Client: My target is a DUF1488 family protein from Paraburkholderia: MTAINLNLSTEISLSRDGGLVYFIAALPERSVQCAISREALEHHFWAPAGAGEAHLLKAYLAGRKRIAVRVERRLLRKEREPIVLDTGHFTA

My starting binder is this nanobody: QVQLVESGGGLVQPGGSLRLSCAASGSTSLVDVYGWYRQAPGEQRESVASMFVNGGINYADSVKGRFTISRDNAKNTVALQMNSLKPEDTAVYYCHALVYRRGRLYQYWGQGTQVTVSS

The predicted pose of the binder on its target:
Amino acid sequence: MTAINLNLSTEISLSRDGGLVYFIAALPERSVQCAISREALEHHFWAPAGAGEAHLLKAYLAGRKRIAVRVERRLLRKEREPIVLDTGHFTA
Amino acid sequence: QVQLVESGGGLVQPGGSLRLSCAASGSTSLVDVYGWYRQAPGEQRESVASMFVNGGINYADSVKGRFTISRDNAKNTVALQMNSLKPEDTAVYYCHALVYRRGRLYQYWGQGTQVTVSS
């Protein structure tokens, strides 16, 4: 199994309704548009319910390793961007 | 709901510059992310640059320092300034937009504009 050299951005942006958190996953030859739901960050990454952007960013940064693993798996399956993670991607 | 139309492609010599423009219309106030992608024949479409409407800008490593994404809110246009062009930049360039609404993520694509870098 060849490991993908994947770096998640330290920047995020929220969707207008705050329900989705956008980020970038960087590969040596390309960047991939990604997102993770607010719900996933609240349920699996300890963001407080109703968290503001600063708390969501903190949760995202603390969880980057776990998030990167899920993005990597989707990319190895040749899934097209945007790669969107929700609560279901972290229950197994 | 969001329509995107690219312009500004063409033939240019190595080392030259081009400015691509993307005219956005429709529900443009809902867009969260604008981006430029490119696809060379036989290759997968790849991200070149992206801009979070209320956040930062990201570039592919291969274009960093040479390309600049920008946005003109008054004209609803997104531009890609491409400097120091190389033959490997030859591709069809696509404008891209993301909208998240009511729990669903929508993608919108332009029809593409050809950029050819050749001596």

Where do they meet?

Consultant: Mainly at the target's I12 to D17 loop, the strand residues L20, Y22, I24 and Q33, and a loop holding E81 and P82. Numbering runs sequentially along each chain. All structures here are computed, so every binding effect is a prediction, not a measurement. We compare each design with the template, the best one so far.

Client: If I introduce L30Q in the nanobody, does predicted binding go down?

Consultant: No, it holds steady. Leucine and glutamine both just graze the target's R16 from CDR1, so hydrophobicity seems to add little here.

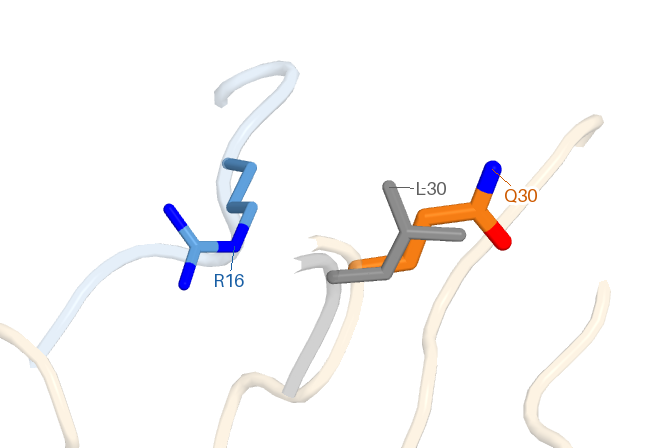
L30Q beside the target's R16, with the old side chain gray, the new one orange and target residues blue. Each close-up shows one of several predicted models, with close polar atoms joined by dashes; the discussion ignores those that don't recur across predictions.

Client: Is R102K worth synthesizing if I want tighter binding?

Consultant: Probably not; predicted binding looks unchanged. Lysine keeps this CDR3 position's positive charge and its marginal contact with the target's D17.

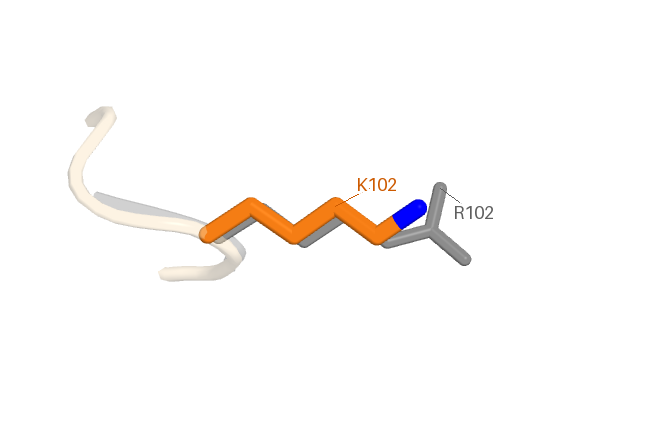
R102K, with no target residue near enough to draw.

Client: In the model, does V53I tighten or loosen the complex?

Consultant: It tightens it. In CDR2, valine only brushes the target's R16, whereas the longer isoleucine rests against it, plausibly using arginine's hydrocarbon stretch. The neighboring binder residue N54 also gains a hydrogen bond to the target's I12 backbone and packs against S13. This design becomes the template.

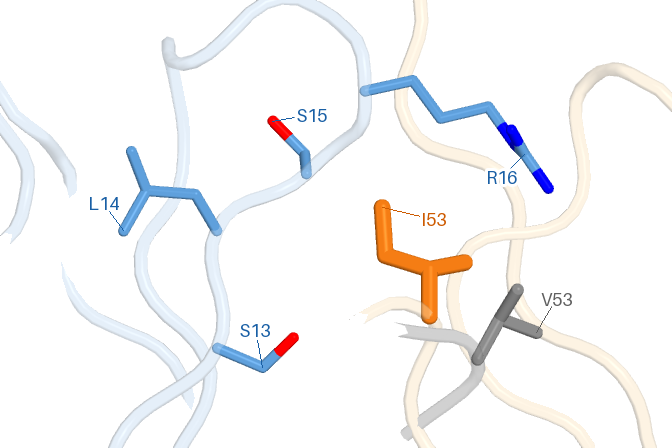
V53I with target residues S13 to R16.

Client: What does L105V do to binding?

Consultant: It is predicted to weaken it sharply. The CDR3 leucine nestles among the target's L20, Y22 and P82; with valine, the model finds no reliable placement for the nanobody. Valine may be too short for that hydrophobic patch.

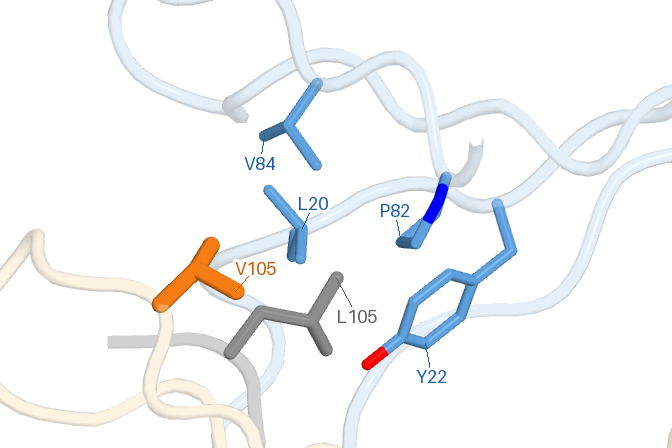
L105V with the target's L20, Y22, P82 and V84.

Client: If I introduce D32S, does predicted binding go down?

Consultant: Yes, steeply. This CDR1 aspartate lies against the target's S15 and Y22, hydrogen bonding to Y22 and the R16 backbone. The serine design has no trustworthy pose, perhaps because a short hydroxyl side chain cannot bridge those partners as a carboxylate does.

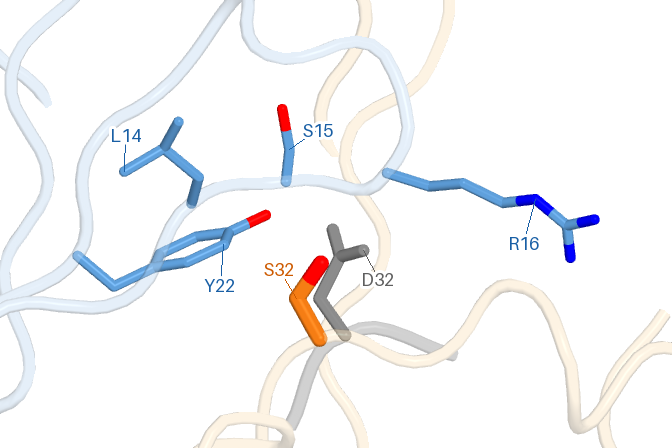
D32S with the target's L14, S15, R16 and Y22.

Client: Is Q107S worth making for tighter binding?

Consultant: No, it is expected to bind far worse. Glutamine in CDR3 leans on the target's P82, while serine keeps no consistent contact. Lost reach may contribute, though the penalty is large for so modest a contact.

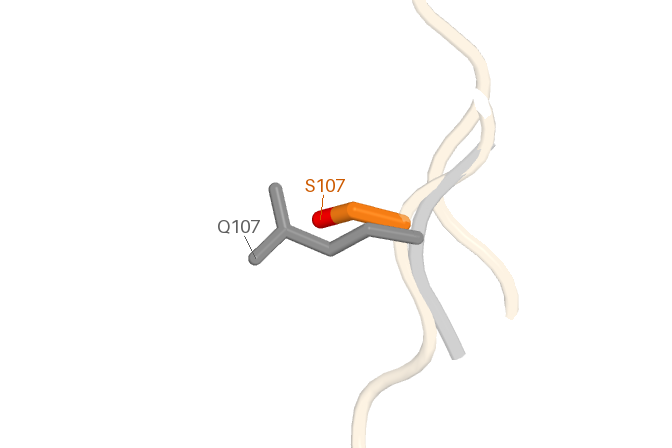
Q107S, with the old binder overlaid on the new pose and no target residue near enough to draw.

Client: Does R101S tighten or loosen the modeled complex?

Consultant: Neither. The CDR3 arginine skims the target's D17, and serine has no lasting contact. Despite their opposite charges, arginine and aspartate seem to gain little from each other here.

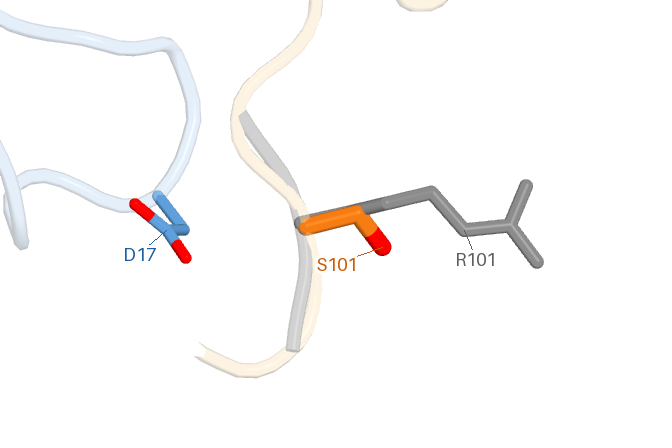
R101S with the target's D17.

Client: What does L105Q do to binding?

Consultant: It greatly weakens it in the prediction. The pose shifts, and glutamine trades leucine's patch for the target's V84, hydrogen bonding to its backbone and to D86. The binder's D32 and Y37 lose their hydrogen bonds to Y22 and E81, and its F52 leaves I24. Together with valine, this suggests the position needs both length and hydrophobicity.

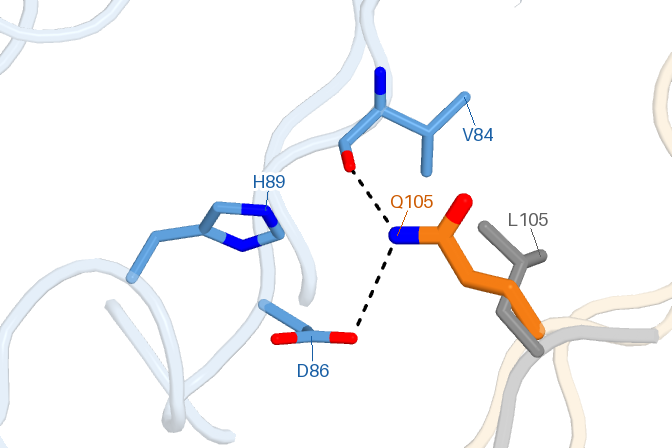
L105Q with the target's V84, D86 and H89, the old binder overlaid on the new pose.

Client: If I introduce Y100F, does predicted binding go down?

Consultant: No, it stays level. Either ring at this CDR3 position covers the target's S15, D17, G19 and L20, so the hydroxyl appears dispensable.

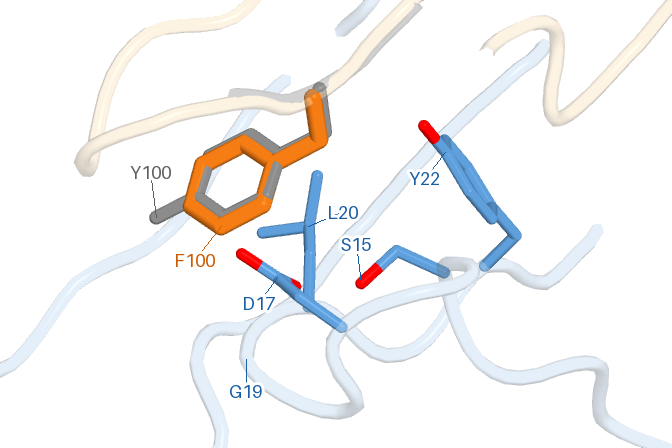
Y100F with the target's S15, D17, G19, L20 and Y22.

Client: Is Q107H worth synthesizing?

Consultant: No, its predicted binding is much worse. The nanobody adopts a different pose, and histidine finds no stable replacement for glutamine's contact with the target's P82. Since both serine and this larger ring fare badly, glutamine's particular shape may matter.

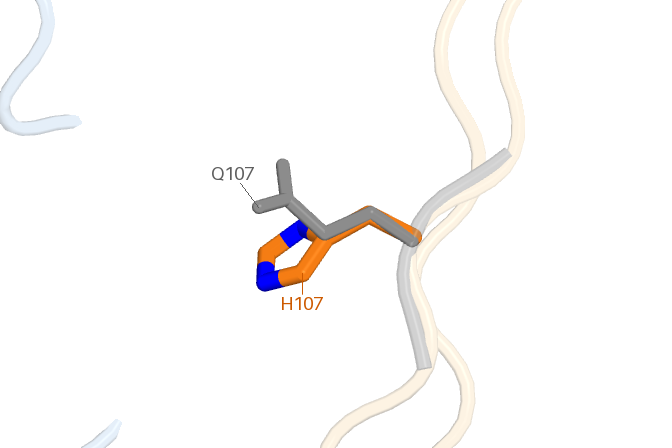
Q107H, with the old binder overlaid on the new pose and no target residue near enough to draw.

Client: In the model, does R101Y tighten or loosen the complex?

Consultant: Neither; it is about the same. Like serine, tyrosine gives up arginine's faint contact with the target's D17 and settles on nothing else. The position seems peripheral.

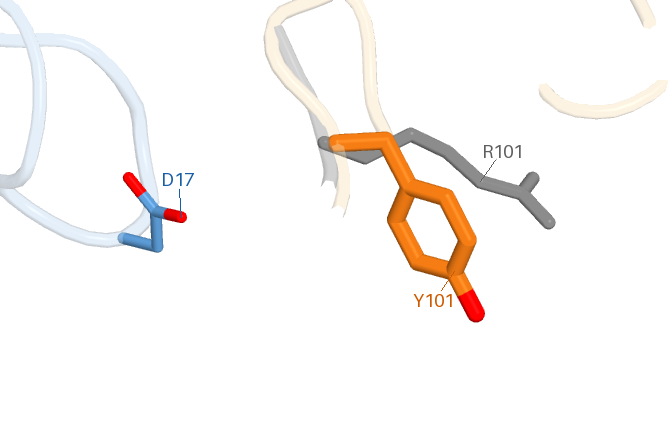
R101Y with the target's D17.

Client: What does N58L do to binding?

Consultant: It weakens predicted binding substantially. In the template, this CDR2 asparagine touches the target's I24 and hydrogen bonds to S31. Leucine touches both but cannot make that bond, and the binder's N54 loses its hold on I12 and S13. The cost may come from disturbing the rest of CDR2.

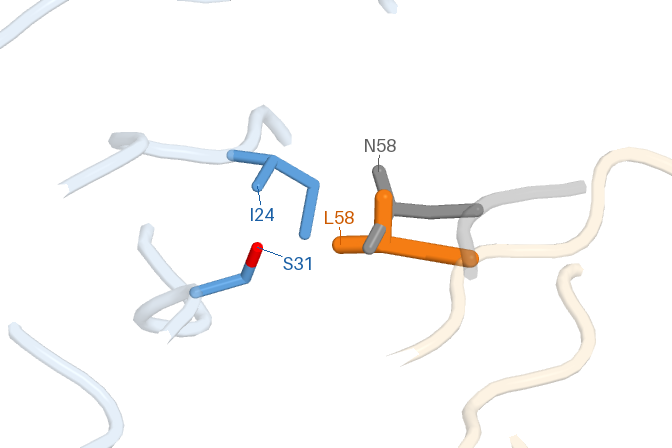
N58L with the target's I24 and S31.

Client: If I introduce V33F, does predicted binding go down?

Consultant: Yes, it drops a long way. The CDR1 valine sits against the target's Y22, whereas phenylalanine merely grazes Q33. The binder's F52 loses I24, and its N54 loses I12 and S13, suggesting that the bulky ring pushes CDR2 out of place.

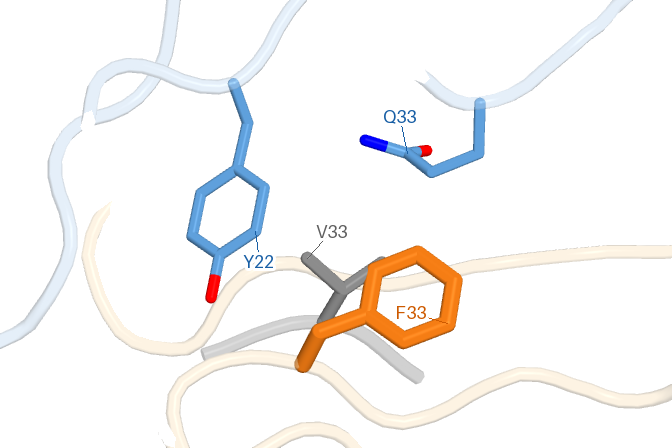
V33F with the target's Y22 and Q33.

Client: Is L30G worth making for tighter binding?

Consultant: Probably not; the prediction hardly moves. Even without a side chain, the position keeps its glancing contact with the target's R16, so leucine apparently contributes little.

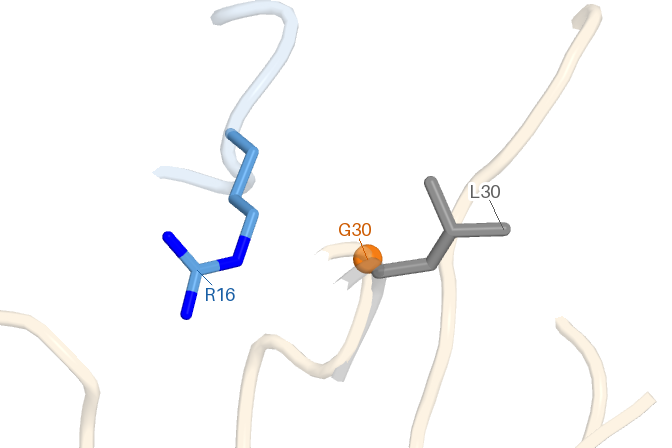
L30G with the target's R16.

Client: Does L30Q tighten or loosen the modeled complex now that the template carries V53I?

Consultant: Neither. Glutamine again brushes the target's R16 just as leucine does, and the template stays as it is.

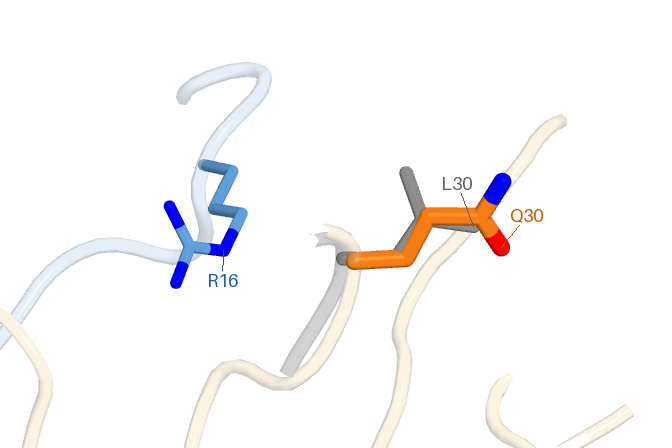
L30Q in the V53I template, with the target's R16.

Client: What does N58H do to binding?

Consultant: It is predicted to strengthen it. Histidine keeps the contact with the target's I24 but drops the hydrogen bond to S31, so losing that bond cannot by itself explain leucine's result. A flat, polar ring may fit better here, though the contacts don't account for the gain. N58H joins V53I in the template.

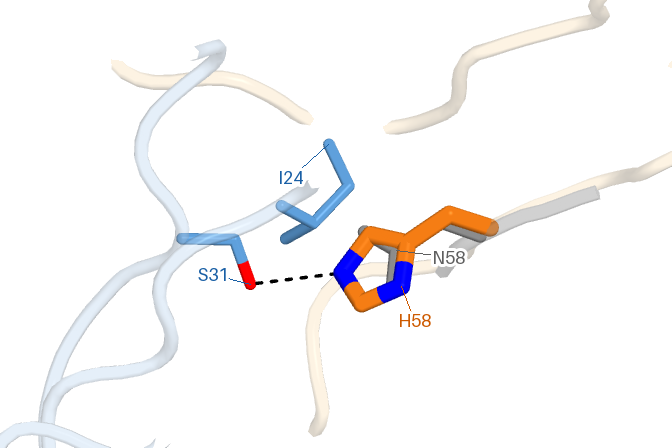
N58H with the target's I24 and S31.

Client: If I introduce S50T, does predicted binding go down?

Consultant: No, it holds steady. Serine in CDR2 just reaches the target's Q33, and threonine also skims I24. The extra methyl seems to fit without adding useful packing.

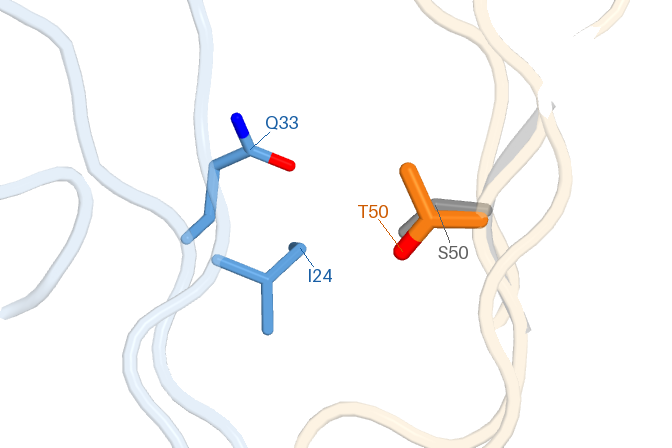
S50T with the target's I24 and Q33.

Client: Is D32K worth synthesizing?

Consultant: No, it is predicted to bind far worse. Lysine cannot accept hydrogen bonds as aspartate does at the target's Y22 and R16 backbone, and the model cannot place the nanobody with confidence. Positive charge near R16 may hurt, but neutral serine also fares badly, so losing the carboxylate is the likelier shared cause.

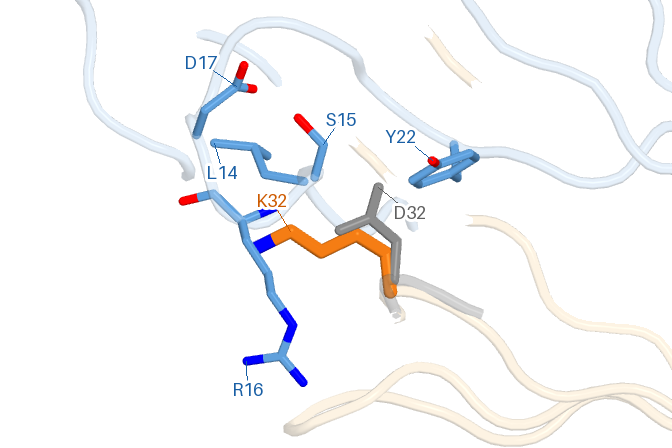
D32K overlaid on the earlier design's pose, with the target's L14 to D17 and Y22.

Client: Which design comes out best overall?

Consultant: The one carrying V53I and N58H: QVQLVESGGGLVQPGGSLRLSCAASGSTSLVDVYGWYRQAPGEQRESVASMFINGGIHYADSVKGRFTISRDNAKNTVALQMNSLKPEDTAVYYCHALVYRRGRLYQYWGQGTQVTVSS

It is predicted to bind far better than the starting nanobody, with a confidently modeled interface. Its N54 also hydrogen bonds to the target's E53, while its framework R71 sits near the target's R16, a possible source of repulsion.

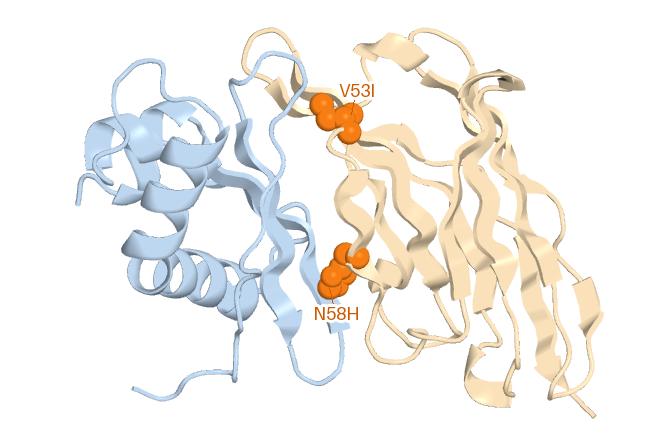
The final complex, with the target pale blue, the binder pale orange and the changed side chains as orange spheres.

Client: So what does this target want from a binder?

Consultant: The predictions favor close, well-sized contacts around the target's Y22 and R16. On the binder, that means aspartate at 32 for hydrogen bonds, compact valine at 33, leucine at 105 for the hydrophobic patch, and glutamine at 107 beside the target's P82. In CDR2, they favor isoleucine at 53 and histidine at 58. Either tyrosine or phenylalanine serves at 100.

The binder's S29, V31, Y37, F52, N54 and L98 also make contacts, but no design tests them directly. Positions 30, 50, 101 and 102 tolerate the changes tried, without predicted gain.

The predictions argue against removing the carboxylate at 32, adding a bulky ring at 33, using leucine at 58, shortening 105 or making it polar, and putting serine or histidine at 107. They also discourage judging a change by its new contacts alone, since those can come at the expense of the rest of the interface.